An antibody against this site on a type II toxin-antitoxin system RelE/ParE family toxin from Hyphomicrobiales has to satisfy several kinds of chemistry at once. Helices present aromatic and aliphatic side chains alongside acidic ones, while the adjoining strands and loop mix aromatic rings with arginines. Covering the nonpolar surface therefore risks stripping water from charges that then need a partner.

The target sequence is: MKRRSIIYAPAAGDDLDWIYDTIAQAGTPAIASGFEQSIRAFCEGLEYGAERGTLHSELRQGLRTIGFARRVTVAFTVEDRRVVILRIFYGGRDWEADFG

The starting antibody Fv is: VH: EVQLVQSGAEVKKPGESLKISCKGSGYTFTSYAIGWVRQMPGKGLEWMGIIDPANSDTRYSPSFQGQVTISADKSITTAYLQWSSLKASDTAMYYCARTDSLFWYDYWGQGTLVTVSS VL: DIVMTQTPLSSPVTLGQPASISCRSSQSLSERYPLIFLSWLQQRPGQPPRLLIYDGDDRASGVPDRFSGSGAGTDFTLKISRVEAEDVGVYYCMQNLQAPHTFGGGTKVEIK

Folding the sequences together gives this model.
Amino acid sequence: MKRRSIIYAPAAGDDLDWIYDTIAQAGTPAIASGFEQSIRAFCEGLEYGAERGTLHSELRQGLRTIGFARRVTVAFTVEDRRVVILRIFYGGRDWEADFG
Amino acid sequence: EVQLVQSGAEVKKPGESLKISCKGSGYTFTSYAIGWVRQMPGKGLEWMGIIDPANSDTRYSPSFQGQVTISADKSITTAYLQWSSLKASDTAMYYCARTDSLFWYDYWGQGTLVTVSS
Amino acid sequence: DIVMTQTPLSSPVTLGQPASISCRSSQSLSERYPLIFLSWLQQRPGQPPRLLIYDGDDRASGVPDRFSGSGAGTDFTLKISRVEAEDVGVYYCMQNLQAPHTFGGGTKVEIK
């Protein structure tokens, strides 16, 4: 069984920071931390069986997306030894524009 | 189907305590927060606060901080709103509503009318 | 706190005619990944509020397409293209950008 490292691109790190701040501002820091942690746990789960989600090669070579918790779309690529988390979109609209 | 069923109407006197309930069903209770909203007779909506039932983390509107207690018992999928000492100005309809992490209030309870009169 | 200002207070309309409700926020409710932290709620007489529009312009499940939301920044509009008898009630805008979540004062839609 192939295990891959999970790497967060700088833009994905910025997305997580924004998600945390947005939820903390509307709710509490604990709700925000818990949700960010659940996103990170979901992404870490890609270290095994990473070839999941929907392939969008027409937008970008090797681009995959997978949904989490109804409102999160994780955009990633699968390499031989790692999974690169490119973006983490929050809310349900127009993430494709960021790749078009 | 998702439902939020609230406890029945209450008629109380000033100084009495009260705890009203909001029971969620048809979804994973700990995956959604519960907000409480007051509607005074003939008036608009006021956000009172929110609770994450997974860990009981709670945030209150400044207008309601110290005036009410929001709590939850996830083992029976129920959120609560309570007063230690009711006032006549607490006469209102109280709604619970479910929300996700973006705080869209997608399902609402039927409301609990609380009447406080001397 | 974000102040939500809603106009008109009352909107009497003839059946089949359009209605338009305005909501203004004291600070921007949009930005990043075009999220708009604004909802519209419908409250029919004697009923709880119901989510009508979220994320600025997305209709909630089961909401007829005669309801549409628009706007960005601080200015938002709810439109009902052809008012029906079942649309009588009070409509609220609400911001969910920051706590406390705040509502507009409401707009009563009624048939004249």

Structures are computed rather than measured, as is every judgment that a mutation strengthens, weakens or maintains binding. Each mutant is built on the running best and compared with it. Numbering is sequential along each chain; binder residues are marked heavy or light, and unmarked residues belong to the target.

## Light A99G

Light Ala99, in CDR-L3, forms a backbone-to-backbone hydrogen bond with target Gln25. With A99G, predicted binding is unchanged, and the starting design remains the running best. Glycine makes the same bond, which suggests that the methyl group contributes little.

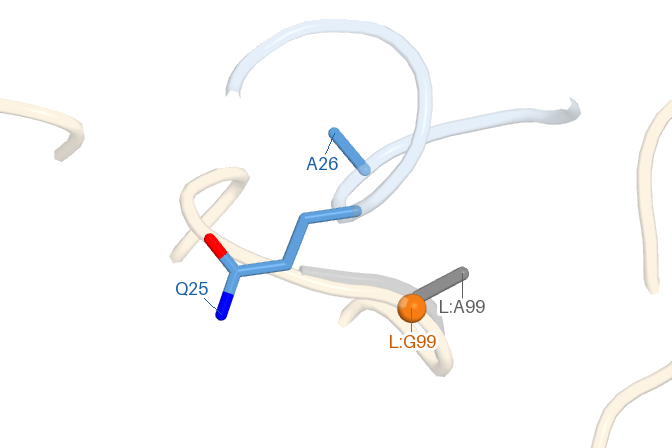
Light A99G near target Gln25 and Ala26, with the old side chain in gray, the new residue in orange and the target in blue. Dashes in these pictures mark polar contacts in a single prediction; only those that persist from model to model count as bonds in the text.

## Light D55E

D55E lengthens light Asp55, a CDR-L2 residue with no persistent target contact. The mutation is predicted to be neutral and is not kept. Glutamate forms salt bridges with Arg71 and Arg93 and rests against Gly91, while light Tyr54 reaches Arg71. The cost of desolvating and ordering these charges may cancel their attraction.

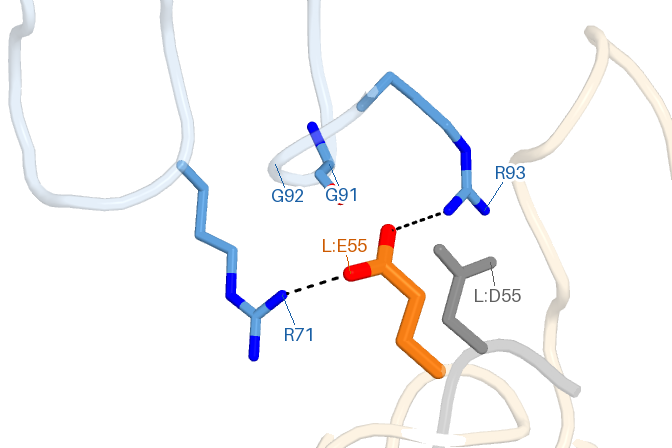
Light D55E with target Arg71, Gly91 and Arg93.

## Heavy R59Y + light R32F

Two arginines become aromatic. Heavy Arg59 (CDR-H2) hydrogen-bonds to the backbone of Ala24 and Gly27 and touches Thr28; light Arg32 (CDR-L1) pairs with Asp15 and lies against Trp18. The calculation disfavors this mutant, which is dropped. Its binding geometry is too uncertain to assign contacts. Losing the polar interactions of either arginine could be responsible.

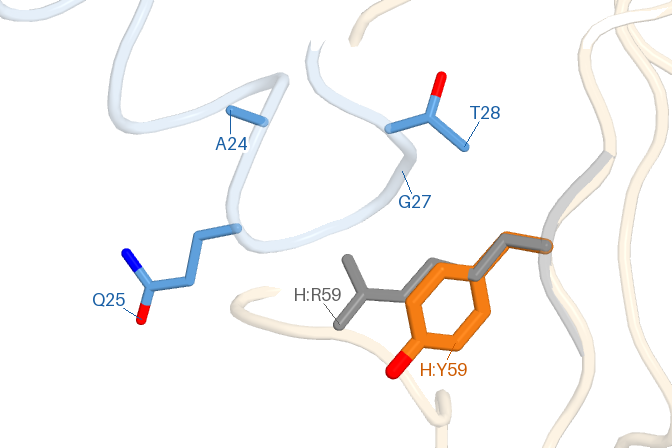
Heavy R59Y, superimposed on the earlier design's pose, near target Ala24, Gly27 and Thr28.

## Heavy A33L + light D57W

Neither heavy Ala33 (CDR-H1) nor light Asp57 (CDR-L2) contacts the target consistently. With both enlarged, predicted affinity is higher, and this mutant becomes the running best. The leucine meets Ile31, and the tryptophan lies against Arg93. Both plausibly bury additional surface, although their contributions cannot be separated here.

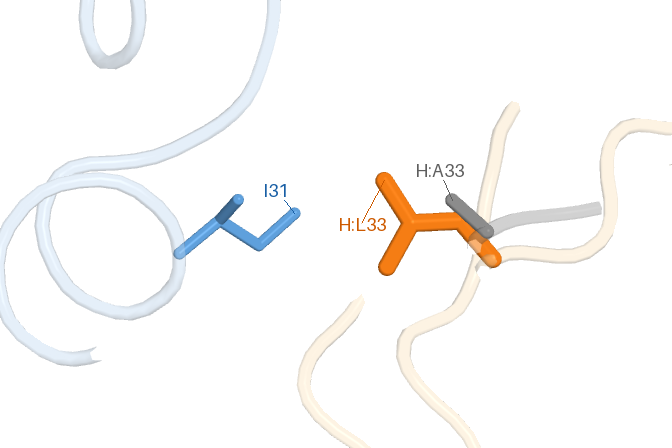
Heavy A33L beside target Ile31.

## Heavy D52E

Heavy Asp52, in CDR-H2, also rests against Ile31. Extending it to glutamate leaves predicted binding unchanged, so aspartate stays. The longer side chain only grazes Ile31, whose hydrocarbon offers a carboxylate no polar partner; this contact is probably a minor one.

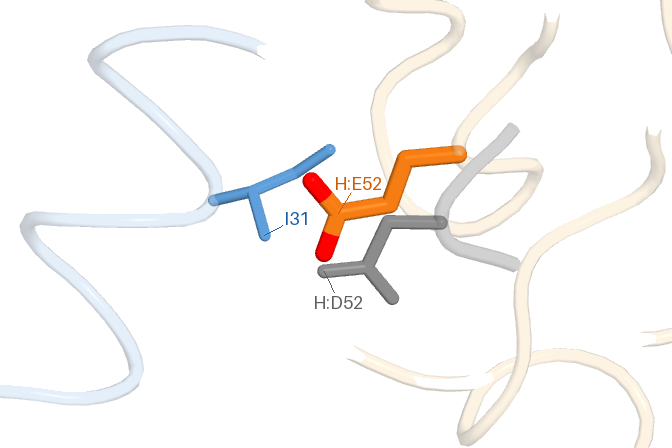
Heavy D52E beside target Ile31.

## Light Y33F + light W57D

Light Tyr33 (CDR-L1) hydrogen-bonds to Asp15 and Arg87 and contacts Trp18 and Phe89, while light Trp57 leans on Arg93. Removing the hydroxyl and restoring the aspartate is predicted to be neutral, and the running best stands. Phenylalanine sits among Asp15, Trp18, Phe89 and Tyr90, and aspartate forms a salt bridge with Arg93. Each position may trade one interaction for a comparable one, or opposite effects may cancel.

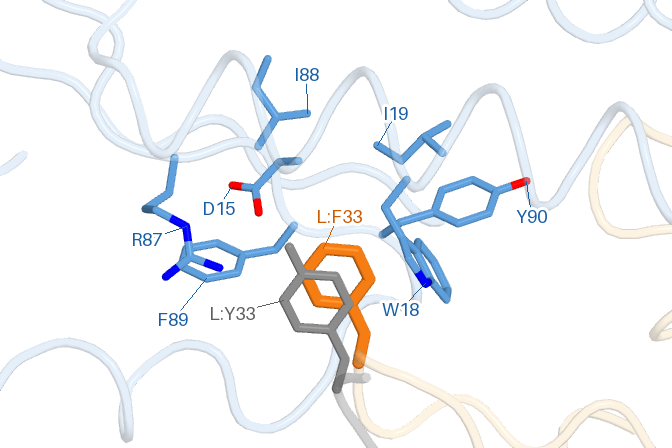
Light Y33F among target Asp15, Trp18, Arg87, Phe89 and Tyr90.

## Light P34G

Light Pro34, in CDR-L1, touches Arg93 and Asp94. Its replacement by glycine is favored by the calculation and carried forward. The glycine backbone hydrogen-bonds to Arg93, and light Gln98 gains a bond to Gln25. Light Arg32 no longer lies near the like charge of Arg87, although light Tyr33 loses its bond to that residue. Proline restricts the backbone and lacks an amide hydrogen, so its removal probably lets the loop settle more comfortably.

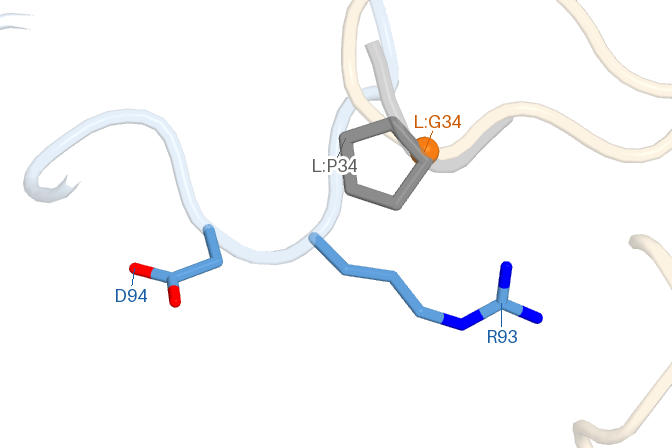
Light P34G with target Arg93 and Asp94.

## Light E31V

E31V removes the charge of light Glu31, a CDR-L1 residue lying against Trp18. Predicted affinity is about the same, and glutamate is retained. Valine keeps the contact, but light Leu35 leaves Trp18 and light Arg32 again approaches Arg87. The carboxylate appears dispensable.

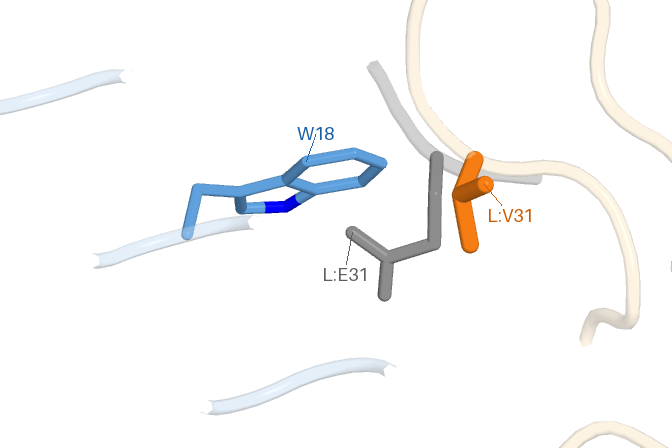
Light E31V beside target Trp18.

## Heavy S101E

Heavy Ser101, in CDR-H3, touches Phe35 and hydrogen-bonds to Tyr90 through both backbone and side chain. The calculation neither favors nor disfavors S101E, which is set aside. Glutamate contacts Ile23 and Phe35 but makes neither bond to Tyr90. Its extra reach may be offset by those losses and by placing a charge among nonpolar groups.

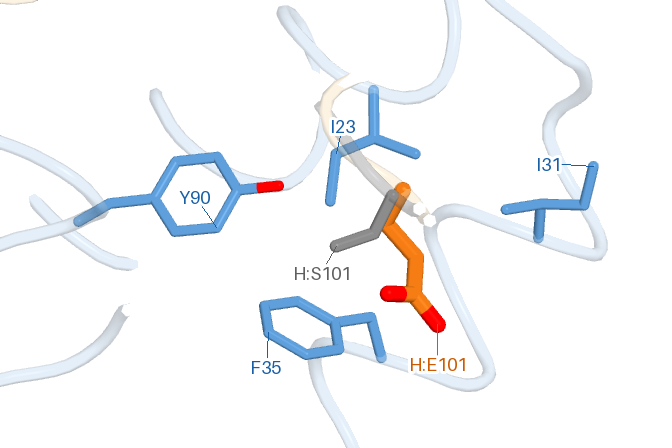
Heavy S101E with target Ile23, Ile31, Phe35 and Tyr90.

## Light L97N

Light Leu97, in CDR-L3, only brushes Thr22, Gln25 and Ala26. Asparagine here is predicted to be neutral and is not adopted. Its backbone hydrogen-bonds to Gln25 while light Gln98 loses its own bond to that residue, apparently an even exchange.

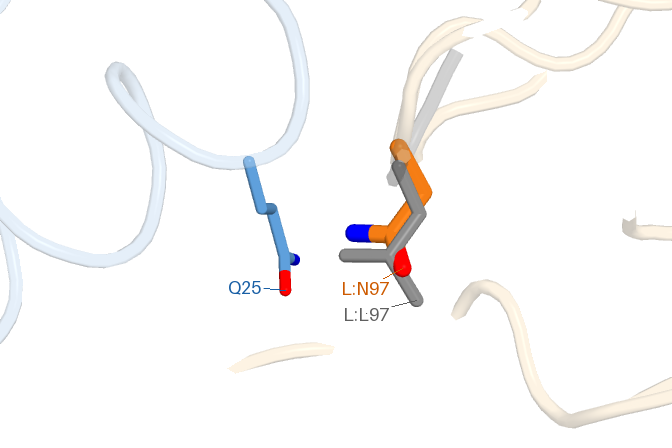
Light L97N beside target Gln25.

## Light R32F + light W57Q

This mutant replaces light Arg32, which pairs with Asp15 and touches Trp18, and light Trp57, which contacts Arg93. Predicted binding is reduced, so neither mutation is kept. Phenylalanine still meets Trp18 and glutamine still meets Arg93, but the Asp15 salt bridge disappears. So do the bridge from heavy Asp100 to Arg71 and the contact of light Tyr33 with Tyr90. Both mutants containing light R32F are disfavored, which implicates the arginine without isolating it.

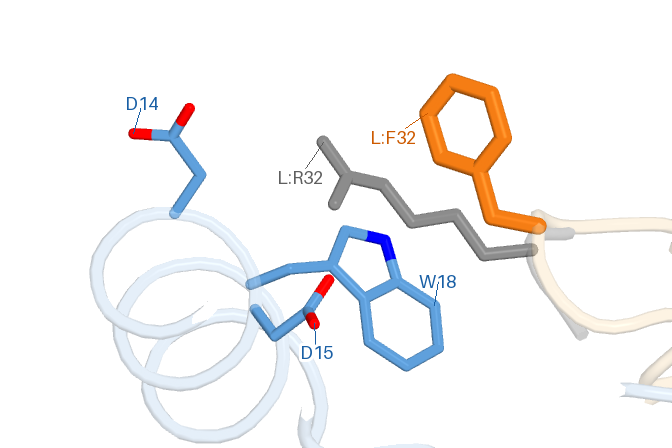
Light R32F with target Asp14, Asp15 and Trp18.

## Heavy S101F

S101F puts an aromatic ring in place of heavy Ser101, the neighbor of Phe35 and hydrogen-bond partner of Tyr90. Predicted binding is unchanged, and serine remains. The ring contacts Ile31 and Phe35, the backbone bond to Tyr90 survives, and heavy Arg59 gains a bond to the Gln25 backbone. Loss of the serine hydroxyl and of the contact between light Leu35 and Tyr90 may balance these gains.

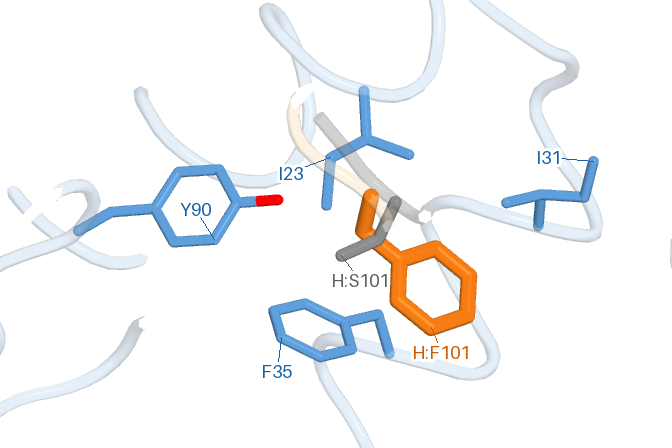
Heavy S101F among target Ile23, Ile31, Phe35 and Tyr90.

## Light G34D + light W57E

Two acids are introduced around Arg93, which hydrogen-bonds to the backbone of light Gly34 and lies against light Trp57. The pair is predicted to be neutral and is not carried forward. Aspartate touches Arg93 without the backbone bond, glutamate forms a salt bridge with it, and heavy Arg59 bonds to the Gln25 backbone. Arg93 seems to accept several kinds of partner about equally.

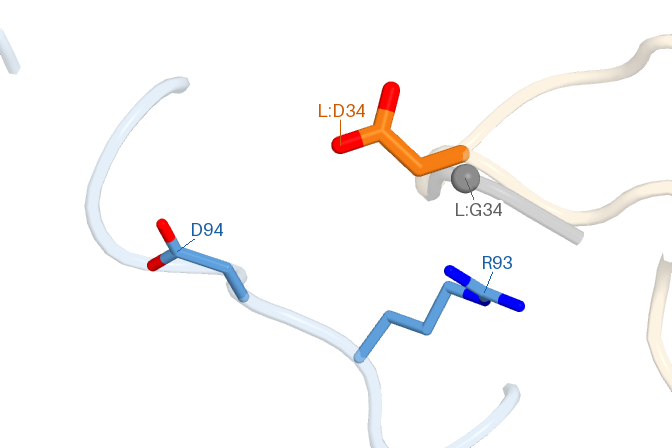
Light G34D near target Arg93 and Asp94.

## Light L35I + light H101Y

Light Leu35 (CDR-L1) contacts Trp18, Tyr90 and Gly91, and light His101 (CDR-L3) hydrogen-bonds to the Ala26 backbone. With isoleucine and tyrosine in their places, predicted affinity is lower, and the mutant is discarded. Those interactions all persist, and tyrosine also presses on Ala26. At Gln25, a bond from light Gln98 is lost and one from heavy Arg59 is gained. The contacts do not readily explain the result.

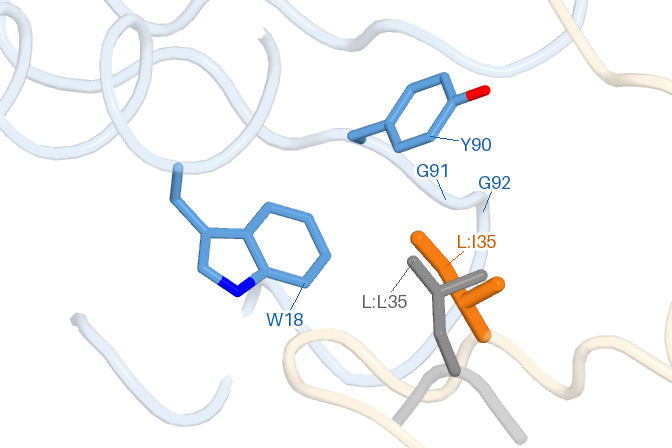
Light L35I with target Trp18, Tyr90 and Gly91.

## Heavy S101M + light Y33F

Both mutations remove a hydroxyl. Heavy Ser101 bonds to Tyr90 beside Phe35, while light Tyr33 bonds to Asp15 amid Trp18, Phe89 and Tyr90. Predicted binding is improved, making this the running best. Methionine spans Ile31 and Phe35 and keeps the backbone bond to Tyr90. Phenylalanine preserves the tyrosine's packing, and light Phe37 now reaches Trp18. A flexible, uncharged chain may suit the nonpolar patch better than glutamate or a rigid ring, but neither mutation is tested alone, so the gain belongs to the pair.

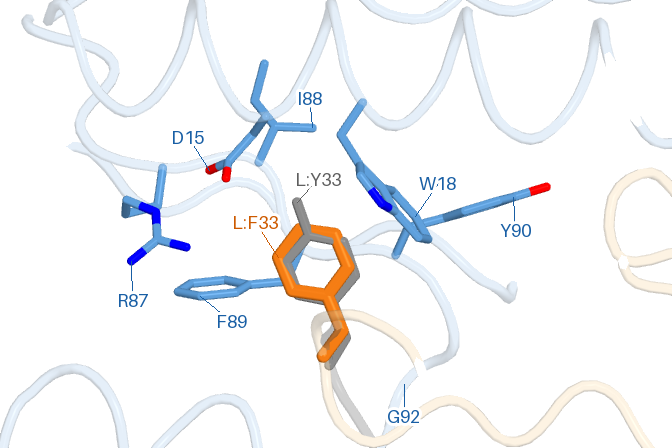
Light Y33F with target Asp15, Trp18, Phe89 and Tyr90.

## Light E31W

E31W places an indole where light Glu31 touches Trp18. The mutation is predicted to be deleterious and is dropped. Tryptophan keeps that contact and adds a hydrogen bond to Thr22, yet light Phe37 loses contact with Trp18. Since valine is tolerated here in an earlier background, excess bulk is a likelier cause than loss of charge.

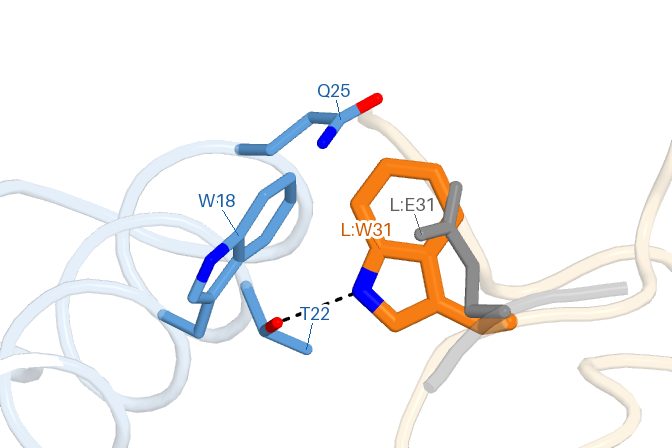
Light E31W near target Trp18, Thr22 and Gln25.

## Heavy L102Q + light D58Y

Heavy Leu102 (CDR-H3) rests against Arg71 and Tyr90, and light Asp58 (CDR-L2) forms a salt bridge with Arg93. Their joint replacement is disfavored by the calculation, and both are retained. Glutamine keeps the leucine's neighbors, while tyrosine touches and hydrogen-bonds to Arg93. Nearby contacts shift: gains include a backbone bond from light Phe33 to Arg93, whereas light Phe37 and light Asp55 stop packing against Trp18 and Arg93, respectively. The lost charge pair, the polar amide beside Tyr90, or both may account for the outcome.

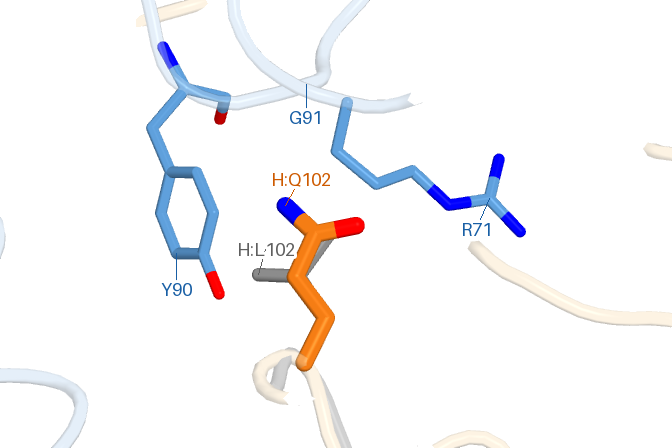
Heavy L102Q with target Arg71, Tyr90 and Gly91.

## Heavy M101A + heavy W104Y

Two CDR-H3 side chains shrink: heavy Met101, which covers Ile31 and Phe35, and heavy Trp104, which only grazes Arg71. Predicted binding is reduced, and the running best stands. Alanine keeps the Phe35 contact and the backbone bond to Tyr90 but no longer reaches Ile31, while tyrosine settles against Arg71. Light Phe33 also loses contact with Asp15, and light Phe37 with Trp18. Poorer nonpolar coverage is a plausible cause, though heavy W104Y may contribute.

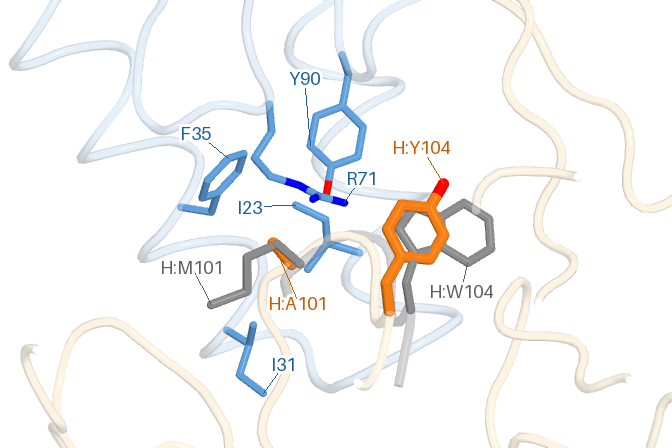
Heavy M101A + heavy W104Y with target Ile31, Phe35, Arg71 and Tyr90.

## The resulting design and the site's preferences

The best design overall carries heavy A33L + heavy S101M + light Y33F + light P34G + light D57W. Its predicted binding is greatly improved over the start, although the modelled interface is only moderately certain.

Its sequence is: VH: EVQLVQSGAEVKKPGESLKISCKGSGYTFTSYLIGWVRQMPGKGLEWMGIIDPANSDTRYSPSFQGQVTISADKSITTAYLQWSSLKASDTAMYYCARTDMLFWYDYWGQGTLVTVSS VL: DIVMTQTPLSSPVTLGQPASISCRSSQSLSERFGLIFLSWLQQRPGQPPRLLIYDGWDRASGVPDRFSGSGAGTDFTLKISRVEAEDVGVYYCMQNLQAPHTFGGGTKVEIK

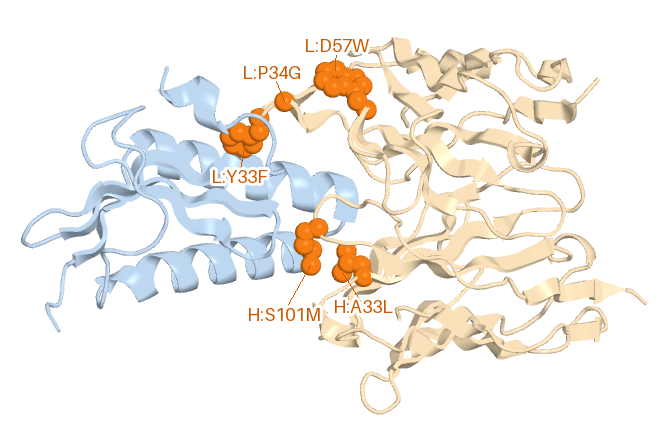
The final complex, with the target in pale blue, the binder in pale orange and side chains that differ from the start as orange spheres.

The predictions favor a binder that covers two nonpolar patches. Around target Ile23, Ile31 and Phe35, they favor hydrophobic side chains with enough reach, supplied by heavy Leu33, Met101 and Phe103. Around target Trp18, Phe89 and Tyr90, the preferred design uses an aromatic ring at light 33, supported by light Leu35, light Phe37 and heavy Leu102, with glycine preferred to proline at light 34.

Polar partners border these patches in the model. Light Arg32 pairs with target Asp15, heavy Asp100 with Arg71, and light Asp55 and light Asp58 with Arg93. Heavy Arg59, light Ala99 and light His101 hold the target backbone from Ala24 to Gly27, and heavy Asp57 bonds to Thr28. Light 57 appears to accept either tryptophan or an acid.

The calculation argues against a bulky ring at light 31. Less directly, because the evidence comes from paired mutations, it argues against replacing the interface arginines with aromatics, shortening heavy Met101 to alanine, or altering heavy Leu102 with light Asp58, or light Leu35 with light His101. An added salt bridge or hydrogen bond does not by itself ensure higher predicted affinity; the favored design extends nonpolar packing while keeping its existing charge pairs.